# Varying a minibinder against an Smr domain-containing protein

Target, an Smr domain-containing protein or one domain of it: MNKYIQKPQCIIDLHGYTVSDTEEVLSELIAENQYSHVRIITGKGLNSENGPVLGDFVKAYLNRRNIRYNQSKIQDGGEGALEVFLSSKN

Starting minibinder, 90 residues: QYDTKKDVANLKIAIAIAEEGKKKGESRKAARIAWKYASNMTNPEAKKNARKNLLKLIIRPAKGPPTPKEQAELTAKVIKDLKALLKKIQ

This is the structural model for those sequences.
């Protein structure tokens, strides 16, 4: 399914980061618009008392902005990572 | 309307954190902390510049983590650019 699956241009490891910090990093990544394929590592860790896990937050963030993504393959992080496809402003 | 004194103070702190991170070989962790100080800047152009440079330390190449030498060289370049920004806004 991942048409760009050969490899991402970069990897951003956000596991263990707060939702607030994650939002700021994602906002800058999108605004910079330097990459068309980014792997974002969110981790599988569950914030048992704090609402949605970081992965769910990132998916919601991307969905709101109509940004395509796929779940990473198991060897690339599985449920703890997302393949994010940023559209260039061309 | 922008608070230049606050911006200079926050940028100086961000630079100091990045320098300590470089010394300890913890550039990515330090960049995340420095990001918080850069995010407190009031001038949006200066804030964007500082955050864009710090993002370079947060991102990891897809081929895997850089060698310690590569990380140190990238970190030194980022610090140099943050110091240039500091001179520009002082």
């Amino acid at each position: 399914m991942n048409k760009y699956i050969q490899k991402p241009q970069c990897i951003i490891d956000l596991h263990g980061y707060t939702v607030s910090d994650t939002e700021e990093v994602l906002s800058e990544l999108i605004a910079e618009n330097q990459y068309s394929h980014v792997r974002i590592i969110t981790g599988k860790g569950l914030n048992s008392e704090n609402g949605p896990v970081l992965g769910d937050f990132v998916k919601a963030y991307l969905n709101r902005r109509n940004i395509r993504y796929n779940q990473s393959k198991i060897q690339d992080g599985g449920e703890g990572a997302l393949e994010v496809f940023l559209s260039s402003k061309n | 309307q922008y608070d230049t004194k606050k911006d200079v103070a926050n940028l100086k702190i961000a630079i100091a954190i990045a320098e300590e991170g470089k010394k300890k070989g913890e550039s990515r962790k330090a960049a995340r902390i420095a990001w918080k100080y850069a995010s407190n800047m009031t001038n949006p152009e200066a804030k964007k510049n500082a955050r864009k440079n710090l993002l370079k330390l947060i991102i990891r190449p897809a081929k895997g983590p850089p060698t310690p030498k590569e990380q140190a060289e990238l970190t030194a370049k980022v610090i140099k650019d943050l110091k240039a920004l500091l001179k520009k806004i002082q």

The target site has two parts. An acidic helix presents Asp21, Glu24, Glu28 and Glu32, along with nonpolar Val25, to binder helices 2 and 3. Beside it, the target's Cys10, Ile11 and Ile12 lie in a strand and, with Tyr35, offer a more hydrophobic surface to a binder loop.

All structures here, like all gains, losses and ties, are computed rather than measured. Each round mutates the working design, the best binder so far, and is compared with it.

## Round 1: L55N+I59M

For the L55N+I59M variant, predicted binding deteriorates. Binder Leu55 in helix 3 rests against target Glu28, while loop residue Ile59 meets target Cys10, Ile12 and Tyr35. Polar asparagine and flexible methionine may fit these surfaces less well, but the variant cannot be placed reliably, and neither mutation can be singled out. The starting design stays.

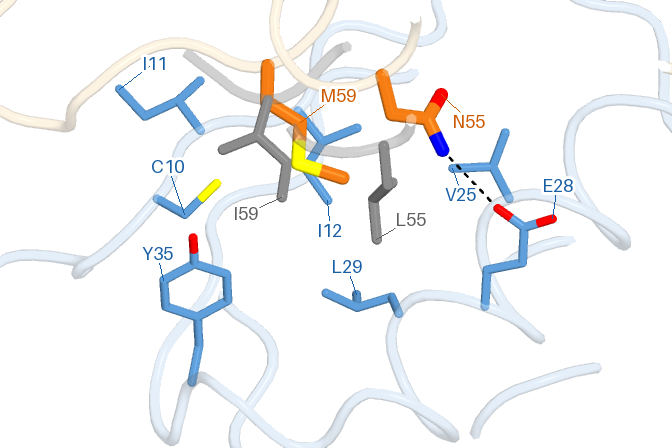
L55N+I59M near target Cys10, Ile12, Glu28 and Tyr35, with old side chains gray, new ones orange and target residues blue. Each close-up shows one of several predicted models, with close polar atoms joined by dashes; some don't hold up in repeat predictions, and the text doesn't count them.

## Round 2: K52S+A62K

The K52S+A62K variant is assessed next, and its modelled binding is weaker than the working design's. Binder Lys52 in helix 3 touches target Glu32, and loop residue Ala62 lies against target Pro8 and Gln9. Serine shortens one side chain while lysine adds bulk and charge at the other. Without a trustworthy complex, the cause remains open. Neither mutation is kept.

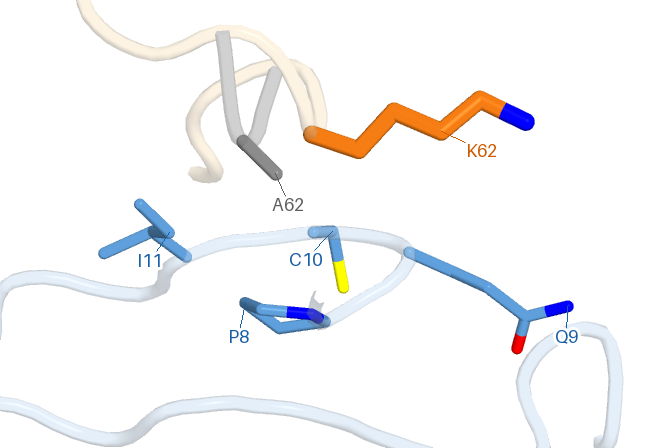
A62K beside target Pro8, Gln9 and Ile11.

## Round 3: K36Q+A62G

K36Q+A62G brings a predicted loss in binding. Binder Lys36 in helix 2 forms a salt bridge with target Asp21, which neutral glutamine cannot reproduce. Glycine removes the methyl group facing target Pro8 and Gln9 and may loosen the loop. Either could matter, though the new contacts are uncertain. Both are dropped.

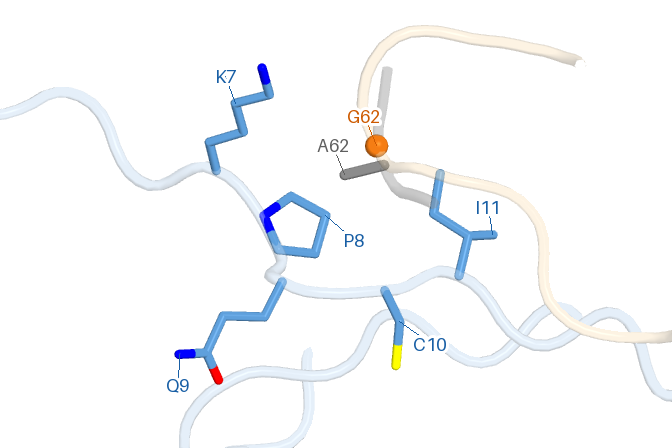
A62G beside target Pro8, Gln9 and Ile11.

## Round 4: K48R+L55V

With K48R+L55V, binding is expected to weaken. In helix 3, binder Lys48 only grazes target Glu28, whereas Leu55 sits against it. Arginine preserves the charge, while valine is shorter than leucine and less suited to a helix. No dependable structure shows which change matters, and the pair is set aside.

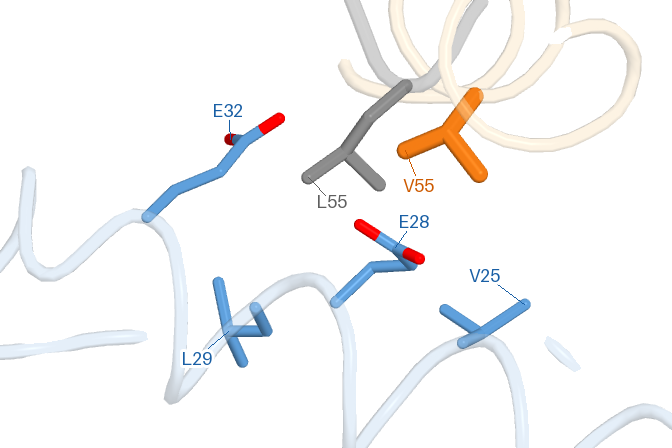
L55V facing target Val25, Glu28 and Leu29.

## Round 5: K48H

The K48H variant has stronger predicted binding than the working design. Where lysine hardly reached target Glu28, binder His48 lies against it and forms a hydrogen bond. Elsewhere, binder Leu55 gains contact with target Leu29 and binder Ala62 with target Ile11, while binder Trp35 loses its packing against target Glu24. The compact ring may hold a hydrogen-bond donor in place better than flexible lysine does. K48H is carried forward.

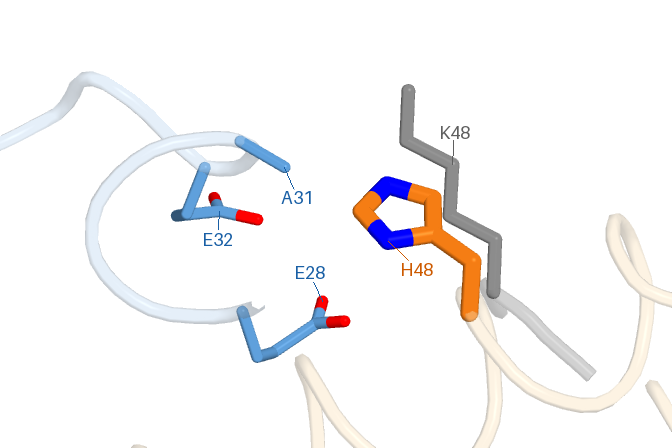
K48H near target Glu28, Ala31 and Glu32.

## Round 6: W35R+A62F

The computed consequence of W35R+A62F is a large loss. Binder Trp35 in helix 2 covers target Val25 and Glu28. Binder Ala62 touches target Pro8 and Ile11 and shares a backbone hydrogen bond with Gln9. Arginine gives up an aromatic face, and phenylalanine may crowd the loop, but both explanations are inferences because the variant's placement is unresolved. Neither is adopted.

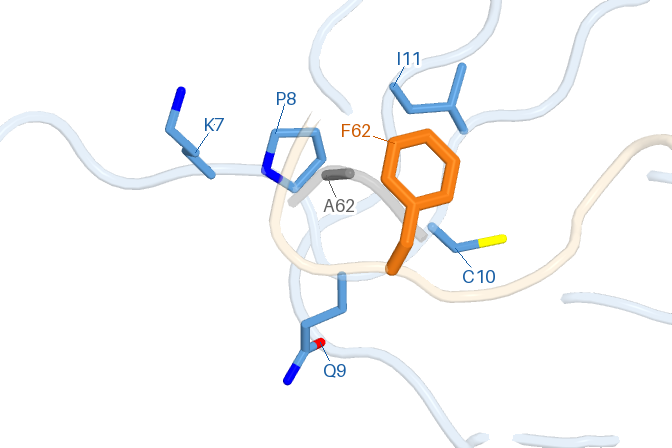
A62F beside target Pro8, Gln9 and Ile11.

## Round 7: W35F+I59L

For the W35F+I59L variant, predicted binding improves greatly. Binder Phe35 retains contact with target Val25 and Glu28 and adds Glu24, while binder Leu59 meets target Cys10, Ile12 and Tyr35 as isoleucine did.

Other contacts shift too. Binder Ser39 now rests against target Glu24, and binder Arg51 gains hydrogen bonds to target Ser27 and the Glu24 backbone. Binder Arg32 loses a hydrogen bond to the target's His15 backbone, and binder His48 loses its packing against target Glu28. The smaller ring may let the helices settle together better, although the reshaped loop side chain could contribute as well. Both mutations join K48H in the working design.

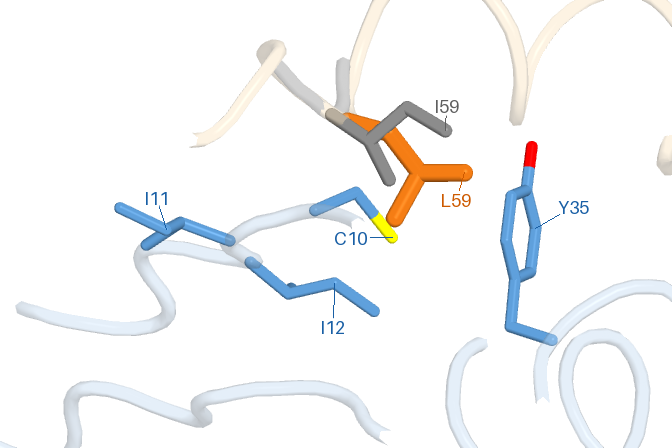
I59L facing target Cys10, Ile12 and Tyr35.

## Round 8: F35N+R51N

Next comes F35N+R51N, whose modelled binding is far weaker. Binder Arg51 in helix 3 forms salt bridges with target Glu24 and Glu28, both of which binder Phe35 also touches. Asparagine offers neither arginine's reach and charge nor phenylalanine's broad nonpolar face. That plausibly undermines the grip on the target helix, though no reliable complex emerges. The working design stands.

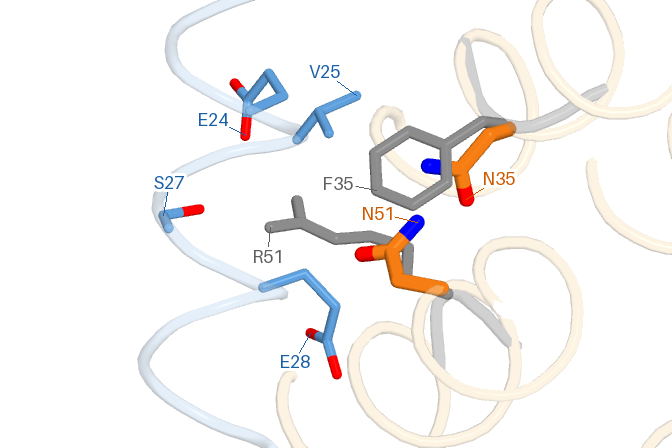
F35N+R51N laid onto the earlier design's pose, near target Glu24, Val25, Ser27 and Glu28.

## Round 9: K36Q+L59F

K36Q+L59F produces a large predicted loss. Glutamine removes the binder's positive charge beside target Asp21, and phenylalanine puts a rigid ring where leucine fits against target Cys10, Ile12 and Tyr35. Lost attraction, crowding or both could be responsible, as the new arrangement is uncertain. The pair is discarded.

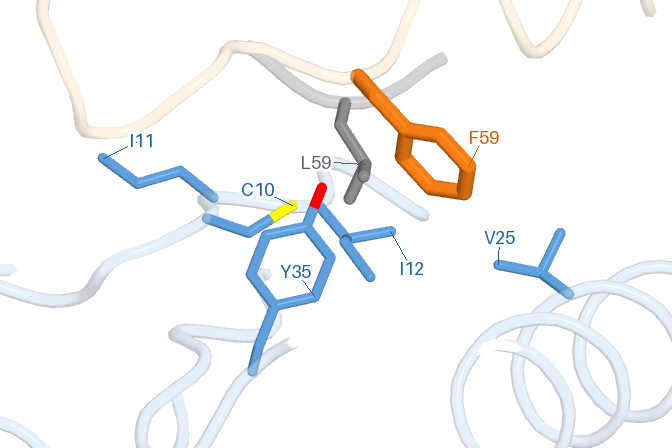
L59F facing target Cys10, Ile12 and Tyr35.

## Round 10: K52R

For K52R, binding is predicted to remain about the same. Lysine and arginine alike only brush target Glu28 and Glu32, suggesting that this binder position is peripheral despite the complementary charges. Lys52 stays.

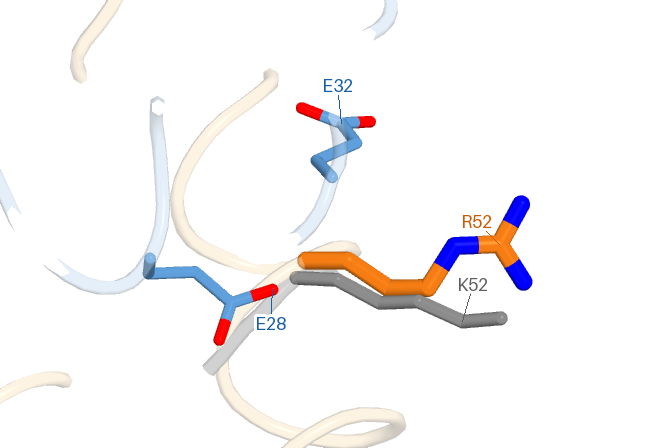
K52R near target Glu28 and Glu32.

## Round 11: R60I

The R60I variant's computed binding is on par with the working design's. Both binder loop residues lie against target Ile11 and make a backbone-to-backbone hydrogen bond with it, although the variant loses binder Ala62's contact with Ile11. A main-chain bond needs no particular side chain, which probably explains the tolerance. Arg60 is retained.

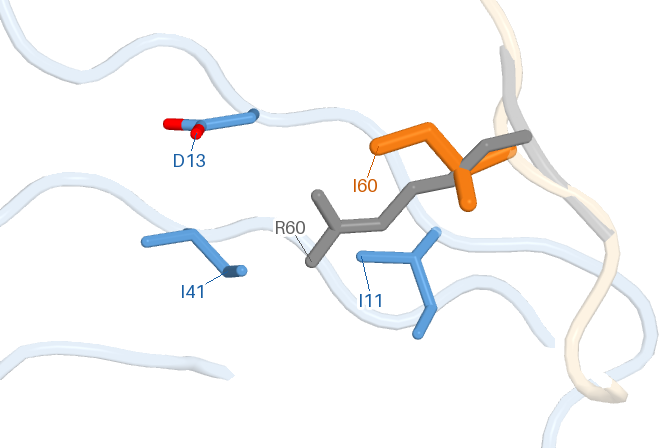
R60I near target Ile11, Asp13 and Ile41.

## Round 12: L59Y

L59Y leads to a loss in predicted binding. Binder Tyr59 keeps leucine's partners, reaches target Leu29 and hydrogen-bonds to target Glu32. However, binder Leu55 loses contact with Leu29, and binder Ala62 with target Ile11. The larger ring seems to gain contacts at its neighbors' expense, so an added hydrogen bond need not improve an interface. Leu59 stays.

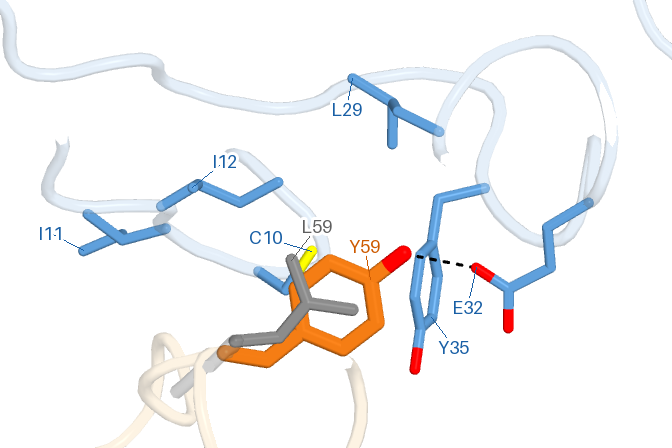
L59Y among target Cys10, Ile12, Leu29, Glu32 and Tyr35.

## Round 13: R32Y

With R32Y, modelled binding deteriorates sharply. Binder Arg32 in helix 2 lies against target Tyr17 and hydrogen-bonds to the Gly16 backbone. Tyrosine keeps the Tyr17 contact but bonds to target Asp21 instead. Binder His48 gains contact with target Glu32, while binder Arg51 loses its bond to target Ser27. These exchanges hardly explain so large a drop, and removing positive charge near an acidic surface may contribute. Arg32 is kept.

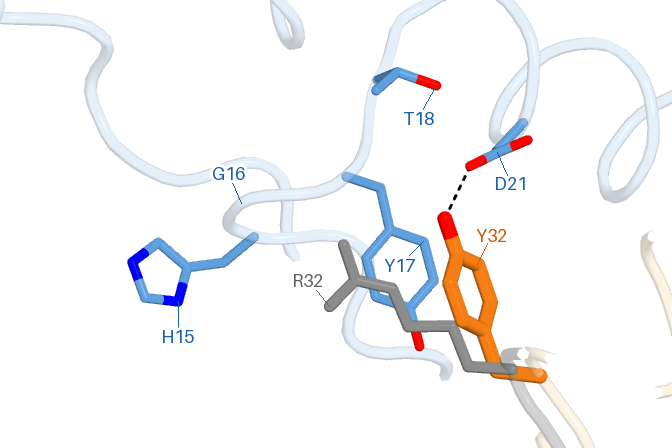
R32Y near target Gly16, Tyr17 and Asp21.

## Round 14: A62P

The A62P variant is predicted to bind about as well as the working design. Proline preserves alanine's contacts with target Pro8 and Ile11 and also touches Gln9. The binder loop apparently accommodates this compact ring without benefiting from it. Ala62 remains.

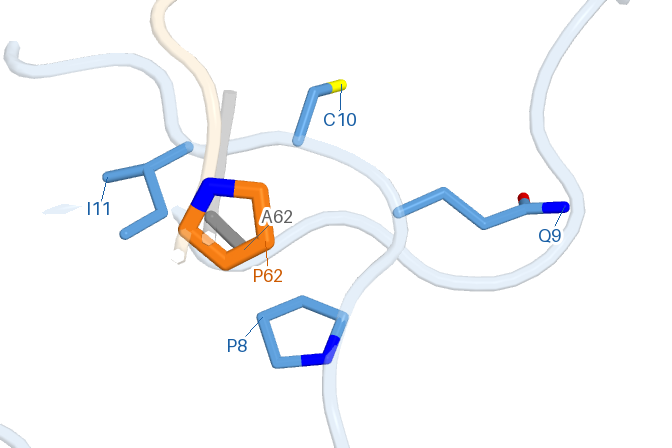
A62P beside target Pro8, Gln9 and Ile11.

## Round 15: K36N

The predicted result of K36N is a large loss. Binder Lys36 reaches target Asp21, whereas shorter, neutral asparagine scarcely does. This single mutation suggests that length, positive charge or both matter here, consistent with the two weaker variants containing K36Q. Lys36 stays.

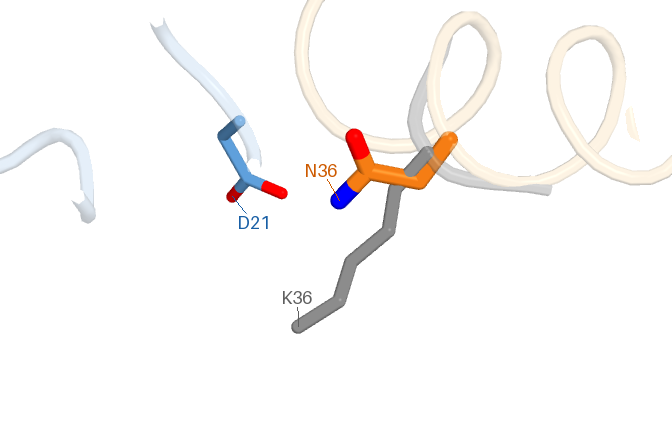
K36N opposite target Asp21.

## Round 16: K52A

For K52A, computed binding is essentially unchanged. Alanine, like lysine, makes only marginal contact with target Glu28 and Glu32. Binder position 52 thus appears to need neither length nor charge. That hints at A62K as the liability in round 2, although the background differed. The working design is unaltered.

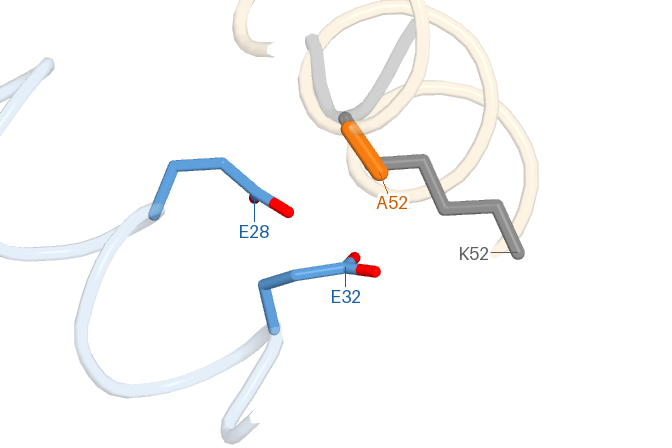
K52A near target Glu28 and Glu32.

## The resulting design

The best design in the series is W35F+K48H+I59L, with a confidently modelled interface and far stronger predicted binding than the start.

Final sequence: QYDTKKDVANLKIAIAIAEEGKKKGESRKAARIAFKYASNMTNPEAKHNARKNLLKLILRPAKGPPTPKEQAELTAKVIKDLKALLKKIQ

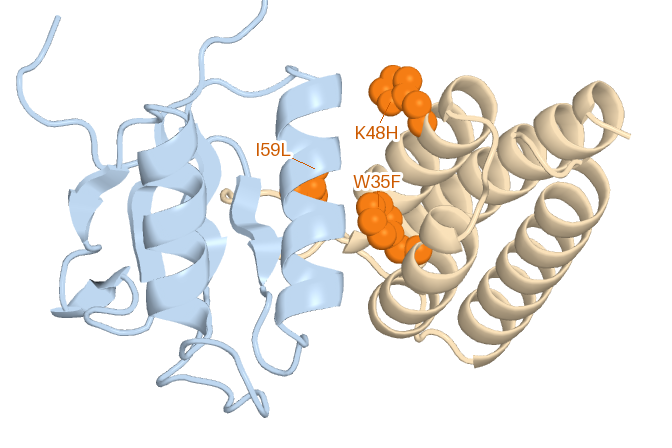
The whole final complex, with the target pale blue, the binder pale orange and the W35F+K48H+I59L side chains as orange spheres.

## What this target wants from a binder

Along the acidic helix and its adjoining loop, the predictions favor long, positive binder side chains that reach their partners: Arg32 at target Gly16 and Tyr17, Lys36 at Asp21, and Arg51 at Glu24, Ser27 and Glu28. They also favor binder His48 as a hydrogen-bond partner for target Glu28.

For packing, they favor binder Phe35 over target Val25, Leu55 against Glu28 and Leu29, and medium-sized, aliphatic Leu59 against Cys10, Ile12 and Tyr35. The evidence for positions 35, 51 and 55 comes only from paired mutations. Binder position 60 appears to work largely through its backbone, position 62 accepts alanine or proline, and position 52 tolerates arginine or alanine.

The predictions argue against tyrosine at 32 or 59 and asparagine at 36. Less directly, they discourage polar replacements at 35, shorter side chains at 51 or 55, and bulky ones at 62.